# Designing a minibinder for a DUF2795 domain

An arginine at the very end of the target chain marked one edge of this site, beside a helical patch rich in alanine. The target was a DUF2795 domain-containing protein from Methanomicrobiales, and the binder was a 68-residue helical miniprotein.

Target: MKAGEIEEKETGTTAGLTVRHLSAADLQVNLKGIDYPAGRQDLIDQARKNGASEDVITAIEGFSDRTYHSAADVSTEFGKVR

Starting binder: SKYLELIEDVEASFVIIEQPPDDDESVIEIFKKYSSKELISVMKIVKKEEGIDEKIYKKALSIVRKMN

Predicted starting complex, target first:
Amino acid sequence: MKAGEIEEKETGTTAGLTVRHLSAADLQVNLKGIDYPAGRQDLIDQARKNGASEDVITAIEGFSDRTYHSAADVSTEFGKVR
Amino acid sequence: SKYLELIEDVEASFVIIEQPPDDDESVIEIFKKYSSKELISVMKIVKKEEGIDEKIYKKALSIVRKMN
């Protein structure tokens, strides 16, 4: 449960057992060790190396096939495709 | 929703900070989408709810203050 009034009033904050929700933070964890600039395939390769689930891979496969220049670039792309 | 995006962006930024090398530029790029008040408010909530290390939280706070 989130404690602040500025967050949405859902009890839908996951307790870590809900595998349907993929957050921007989850994505960045799965890209540990990535070197930018990186293409979409490089992101996939790094995520696989880190043991990412198929949900993560599927999400990255939905990204535009272009060069990503920073973690911010990847986070912005994720927001667009979610 | 924009509020959910803010929460997710704050969470992602903490992960970026946690995992050097220093990528302050990515955190700044993410944070500039929001006001300092929004950021600080959500950062406090996420820190408490997710148990974010004080060092990571203080680094994020310092970045917000540099932007203003």
């Amino acid at each position: 449960m989130k404690a602040g009034e500025i967050e949405e009033k859902e009890t839908g904050t996951t307790a870590g057992l809900t595998v349907r929700h993929l957050s921007a933070a989850d994505l960045q964890v799965n890209l540990k060790g990535i070197d930018y600039p990186a293409g979409r395939q490089d992101l996939i390769d790094q995520a696989r190396k880190n043991g990412a689930s198929e949900d993560v891979i599927t999400a990255i496969e939905g990204f535009s096939d272009r060069t990503y220049h920073s973690a911010a670039d990847v986070s912005t792309e994720f927001g667009k495709v979610r | 929703s924009k509020y959910l995006e803010l929460i997710e962006d704050v969470e992602a930024s903490f992960v970026i900070i946690e995992q050097p090398p220093d990528d302050d530029e990515s955190v700044i790029e993410i944070f500039k989408k929001y006001s300092s008040k929004e950021l600080i408010s959500v950062m406090k909530i996420v820190k408490k709810e997710e148990g974010i290390d004080e060092k990571i939280y203080k680094k994020a706070l310092s970045i917000v203050r540099k932007m203003n």

The structures were models, and every binding verdict was predicted from them rather than measured. Each mutant was made from, and compared with, the best design so far, called the template.

The binder's first helix initially lay along target S23, A24, A25, Q28 and V29. The following loop reached target K32, and the second helix met target A71 and A72.

## The third helix and the acidic side of the first

S36→K/E50→K changed two third-helix residues with no steady target contact. It was expected to enhance affinity and became the template. Neither lysine made steady contact, but the pose shifted and binder Q19 gained a hydrogen bond to the backbone of target Q28. Added positive charge may have suited the acidic target overall.

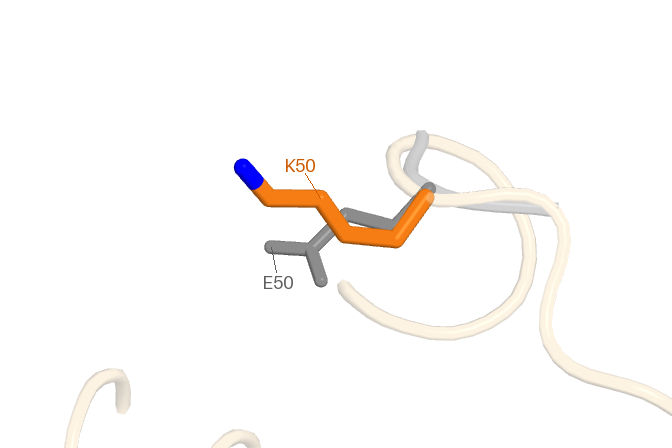
E50→K with the old binder overlaid on the new pose, old side chain gray and new orange; target residues, blue in close-ups, are too distant to appear. The close-ups each come from a single predicted structure, whose polar contacts are dashed; a bond that most other predictions lack is treated as absent in the text.

In E8→K/E18→Y, the first glutamate had hydrogen-bonded to target H21 and formed a salt bridge with R82, the terminal arginine, while the second only grazed target K32. The mutant was predicted to bind far worse. It had no reliable pose, plausibly because lysine put like charge beside R82.

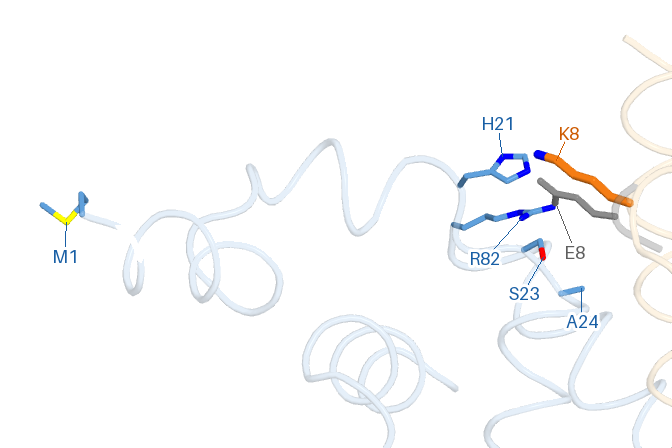
E8→K near target H21, S23 and R82.

## The loop and its neighbors

Q19→Y/E29→Y replaced the loop glutamine, which touched target Q28 and K32, and a second-helix glutamate resting on target A72. A large predicted loss followed. The binder could not be placed confidently, and either ring might have crowded the interface.

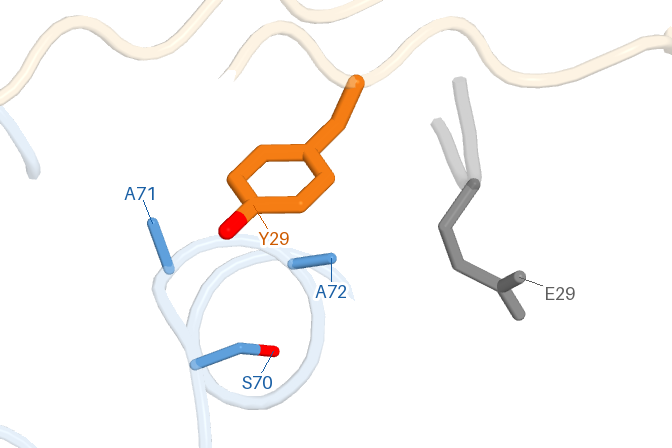
E29→Y, overlaid on the template's pose, near target S70, A71 and A72.

E18→I/Q19→A removed both polar side chains near target K32, one brushing it and the other lying against it. This was expected to reduce affinity. The pose was uncertain, though alanine probably lacked glutamine's reach.

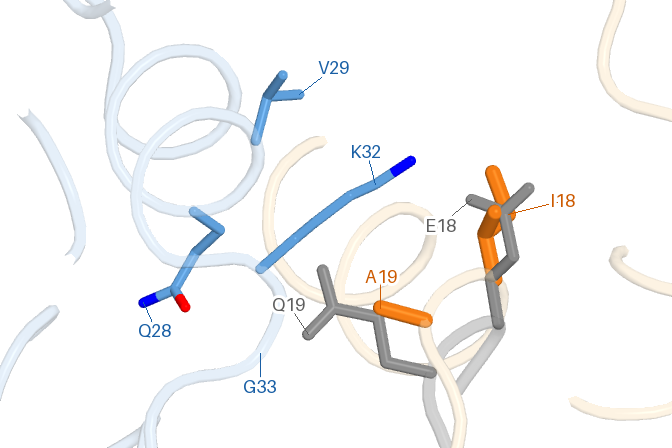
E18→I/Q19→A near target Q28 and K32.

Q19→N/I30→R shortened that same glutamine and replaced a second-helix isoleucine packed against target A72. The result was expected to be a much weaker binder. No dependable pose emerged. Asparagine may have fallen short, or arginine may have brought charge into a nonpolar contact.

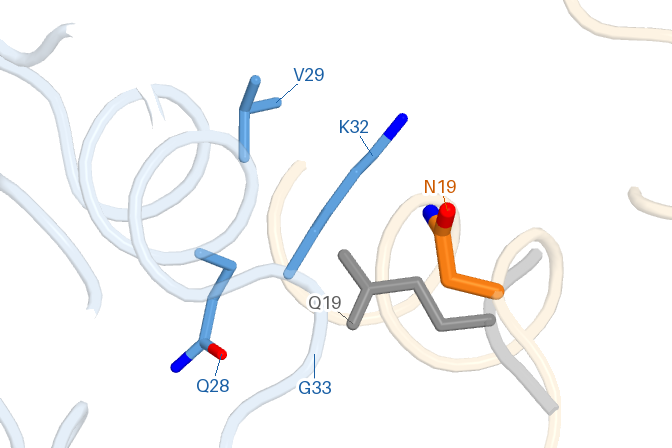
Q19→N, overlaid on the template's pose, near target Q28 and K32.

K2→Y/I17→L altered two first-helix positions without lasting target contacts. It gave a predicted gain and became the template. Neither new residue engaged the target, and binder Q19 lost its hydrogen bond to target Q28, so that bond appeared dispensable. The contacts did not explain the gain.

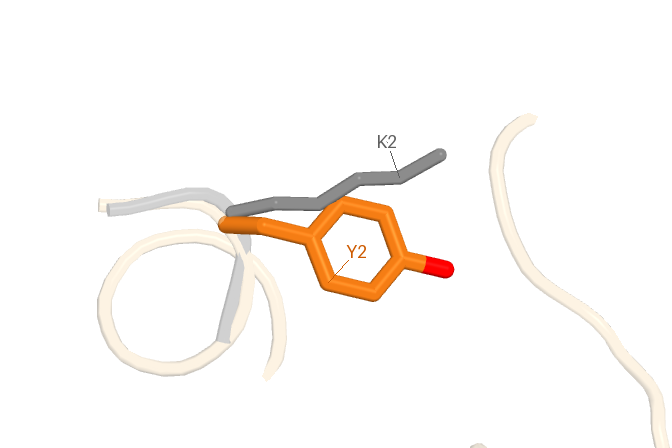
K2→Y, with no target residue close enough to draw.

A12→R/Q19→R put arginines where the first helix had met target A24 and A25 and the loop had met target K32. The pair was expected to hurt badly. No trustworthy pose remained. Position 12 probably had little room, and a positive charge at 19 could have repelled K32.

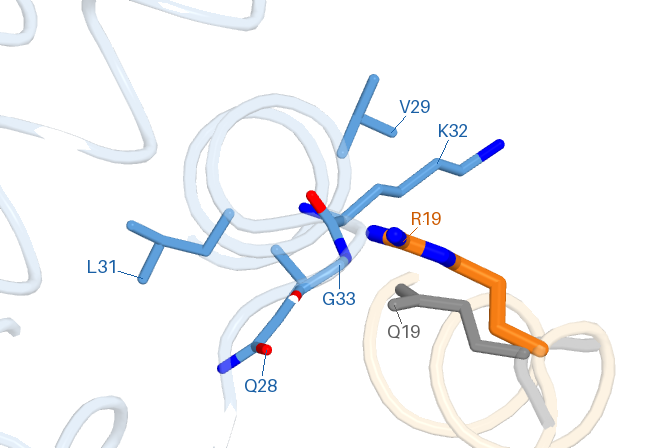
Q19→R, overlaid on the template's pose, near target Q28 and K32.

I16→Q/Q19→L exchanged polar and nonpolar character at two positions. Binder I16 had bridged target Q28 and A71, while Q19 leaned on target K32. Predicted binding was far worse, and the pose was unresolved. Glutamine at 16 may have weakened a hydrophobic contact spanning two target helices.

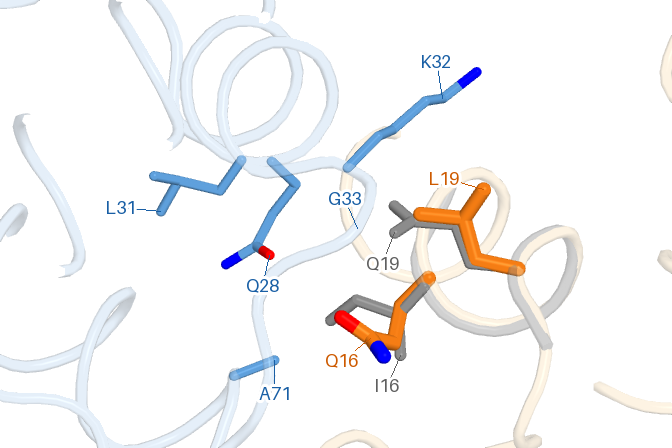
I16→Q/Q19→L, overlaid on the template's pose, near target Q28, K32 and A71.

## The third helix and the interface rim

K37→L/K50→N removed two third-helix lysines, neither in steady contact with the target. It was expected to reduce affinity sharply. The binder took a different pose, with L37 against target V19, T58, A59 and V81 and a backbone-to-backbone hydrogen bond to V81. An exposed leucine may have encouraged this less favorable arrangement, although the lost positive charge could also have mattered.

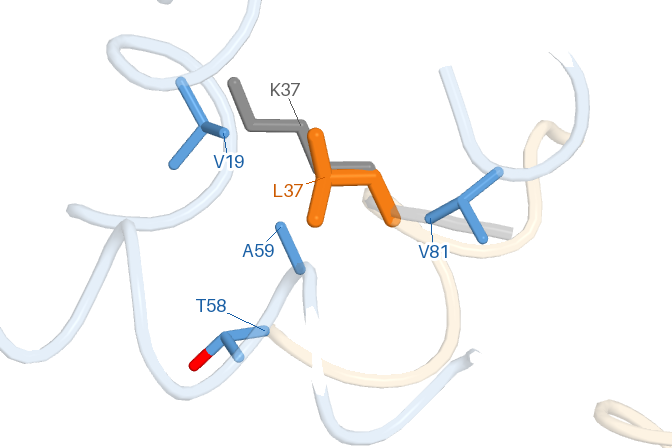
K37→L near target V19, T58, A59 and V81, with the old binder overlaid on the new pose.

E8→H/Q19→Y changed both ends of the first helix's footprint, where E8 had touched target S23 and paired with R82, and Q19 had touched target K32. The predicted loss was large. Histidine still met S23 and tyrosine still met K32, but the salt bridge was gone. That suggested a need for the acid, though tyrosine could have shared the blame.

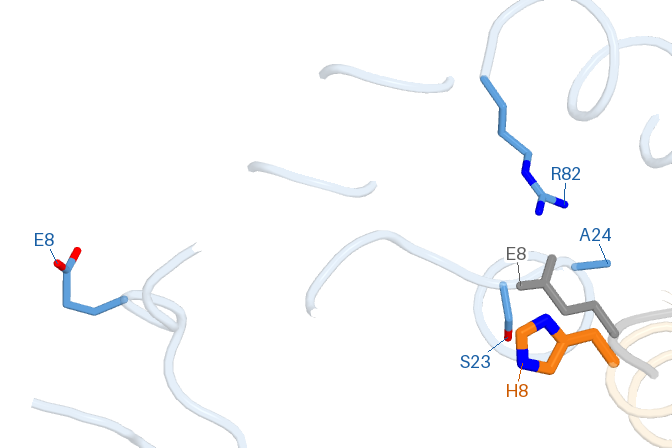
E8→H near target S23, A24 and R82.

## The core over the target's alanines

In D23→N/S26→R, the loop aspartate had only skimmed target S70 and A71. The second-helix serine had nestled against target A71 and A72, hydrogen-bonding to their backbone. This mutant was expected to be a far weaker binder. Its placement was unreliable, and arginine likely could not fit where a small hydroxyl had reached the main chain.

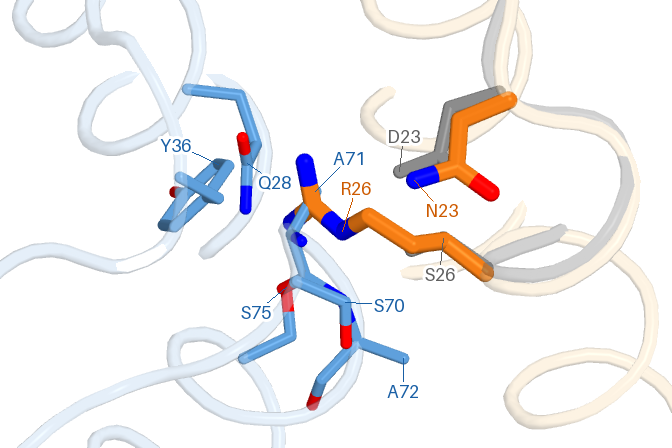
D23→N/S26→R, overlaid on the template's pose, near target S70, A71 and A72.

E11→K/I16→N changed a first-helix glutamate at the fringe of target A25 and the isoleucine between target Q28 and A71. It was expected to hurt substantially, and no convincing pose was found. A second amide at 16 again pointed to a preference for hydrophobic packing, though the charge reversal confounded that reading.

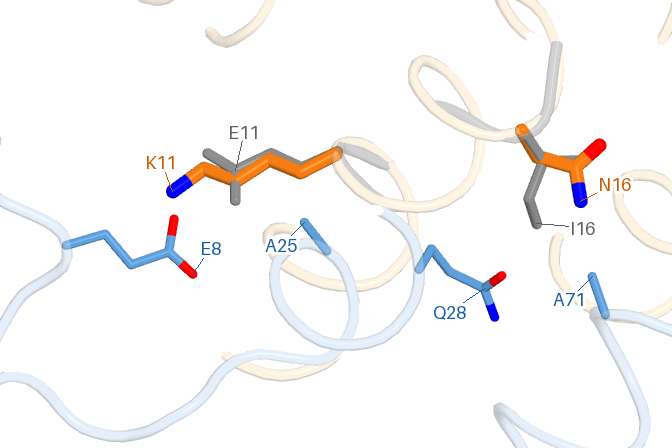
E11→K/I16→N, overlaid on the template's pose, near target A25, Q28 and A71.

D9→K/E11→D edited two first-helix acids that made only glancing contact with target A24 and A25, respectively. The mutant was predicted to bind much worse. The model settled on no clear pose, and such faint original contacts offered little explanation.

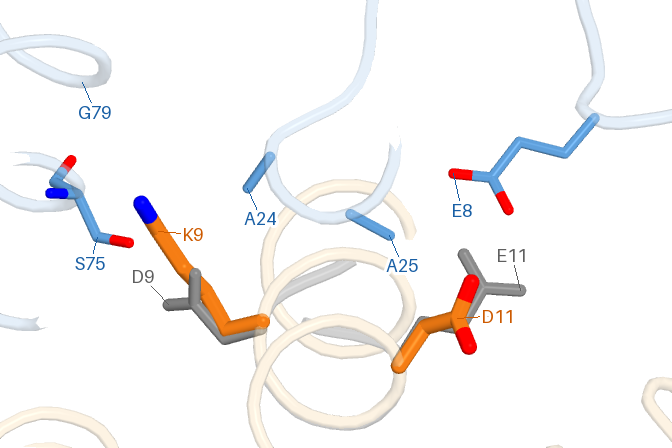
D9→K/E11→D, overlaid on the template's pose, near target A24 and A25.

E11→R/A12→G replaced the glutamate skirting target A25 and the alanine seated on target A24 and A25. It brought a large predicted loss and an uncertain pose. Glycine would have removed the packing methyl and could have loosened the helix.

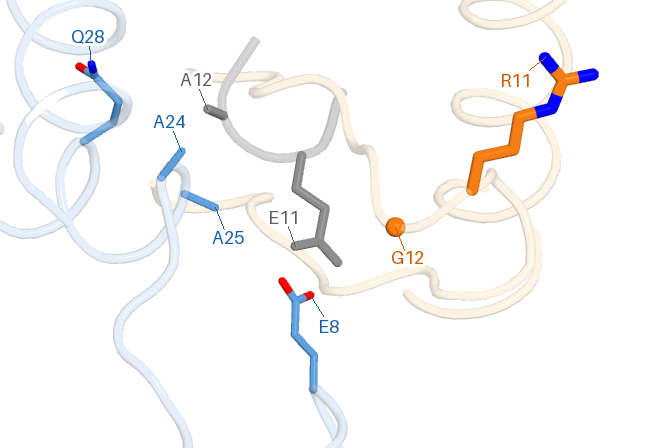
E11→R/A12→G, overlaid on the template's pose, near target A24, A25 and Q28.

A12→K/I30→P changed a packing residue in each contacting helix, one over target A24 and A25, the other over target A72. Affinity was expected to fall steeply. The binder had no credible placement. Lysine was probably too large, and proline could have disrupted the second helix.

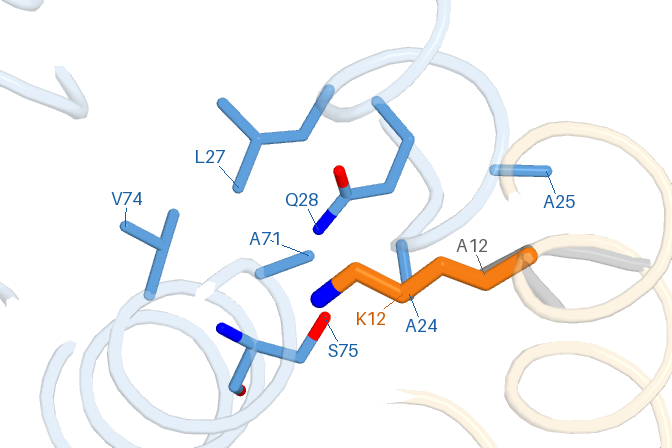
A12→K, overlaid on the template's pose, near target A24, A25 and Q28.

## Around the first helix's glutamates

I7→V/E8→D trimmed one carbon each from an isoleucine with no steady target contact and the glutamate that met target S23 and R82. The mutant was predicted to bind worse. Aspartate kept the S23 contact but lost the salt bridge, suggesting that reach mattered as well as charge.

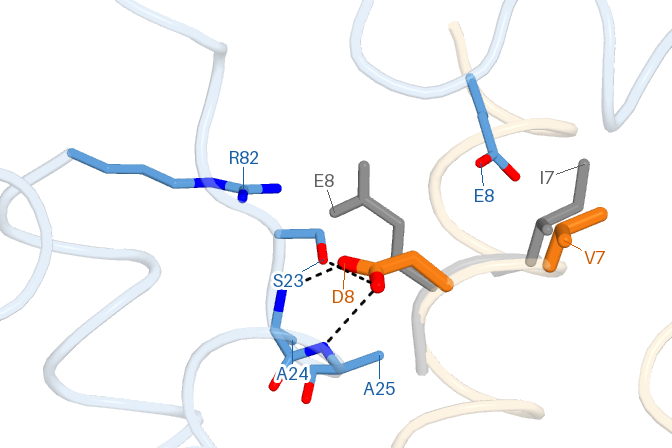
I7→V/E8→D near target S23 and R82.

I7→K/M43→A replaced hydrophobic residues in the first and third helices, neither consistently touching the target. It was expected to be a much stronger binder and became the template. The new residues made no steady contacts either, but binder E11 now packed against target A25. A subtle change in helix packing or charge may have helped, and neither edit could be credited alone.

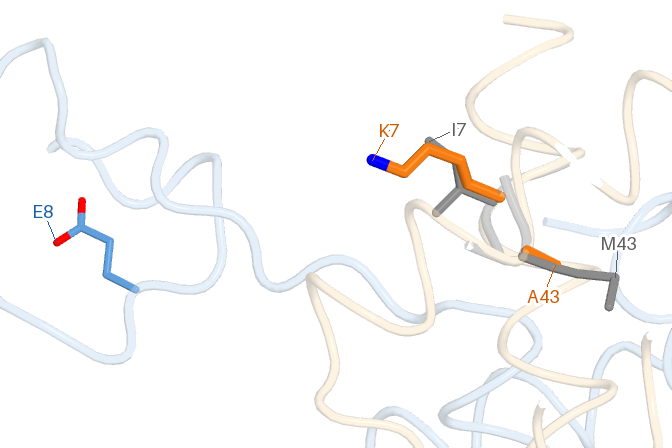
I7→K/M43→A, with the target's E8 drawn nearby.

## What the target wanted

That last template was the best design overall. It carried K2→Y/I7→K/I17→L/S36→K/M43→A/E50→K, had a confidently modeled interface, and was predicted to bind far better than the start.

Final binder: SYYLELKEDVEASFVILEQPPDDDESVIEIFKKYSKKELISVAKIVKKEKGIDEKIYKKALSIVRKMN

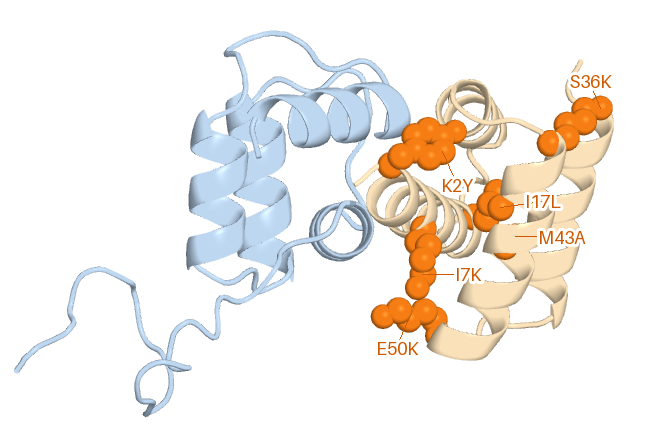
The final complex, target pale blue and binder pale orange, with side chains that differ from the start as orange spheres.

Every retained edit lay outside the steady contacts, and since edits came in pairs, individual preferences remained inferences. The predictions favored glutamate at binder position 8, long enough to pair with target R82 and hydrogen-bond to H21. They favored alanine at 12 over target A24 and A25, with E11 alongside, and hydrophobic I16 across target Q28 and A71. Binder V15 packed against target Q28 and V29 but was never varied.

The predictions also favored keeping Q19 against target K32, a small hydroxyl at 26 for the backbone of target A71 and A72, and E29 and I30 over A72. They argued against shortening or removing the acid at 8, long basic side chains at 12, 26 or 30, amides at 16, glycine or proline in the contacting helices, and an exposed leucine at 37.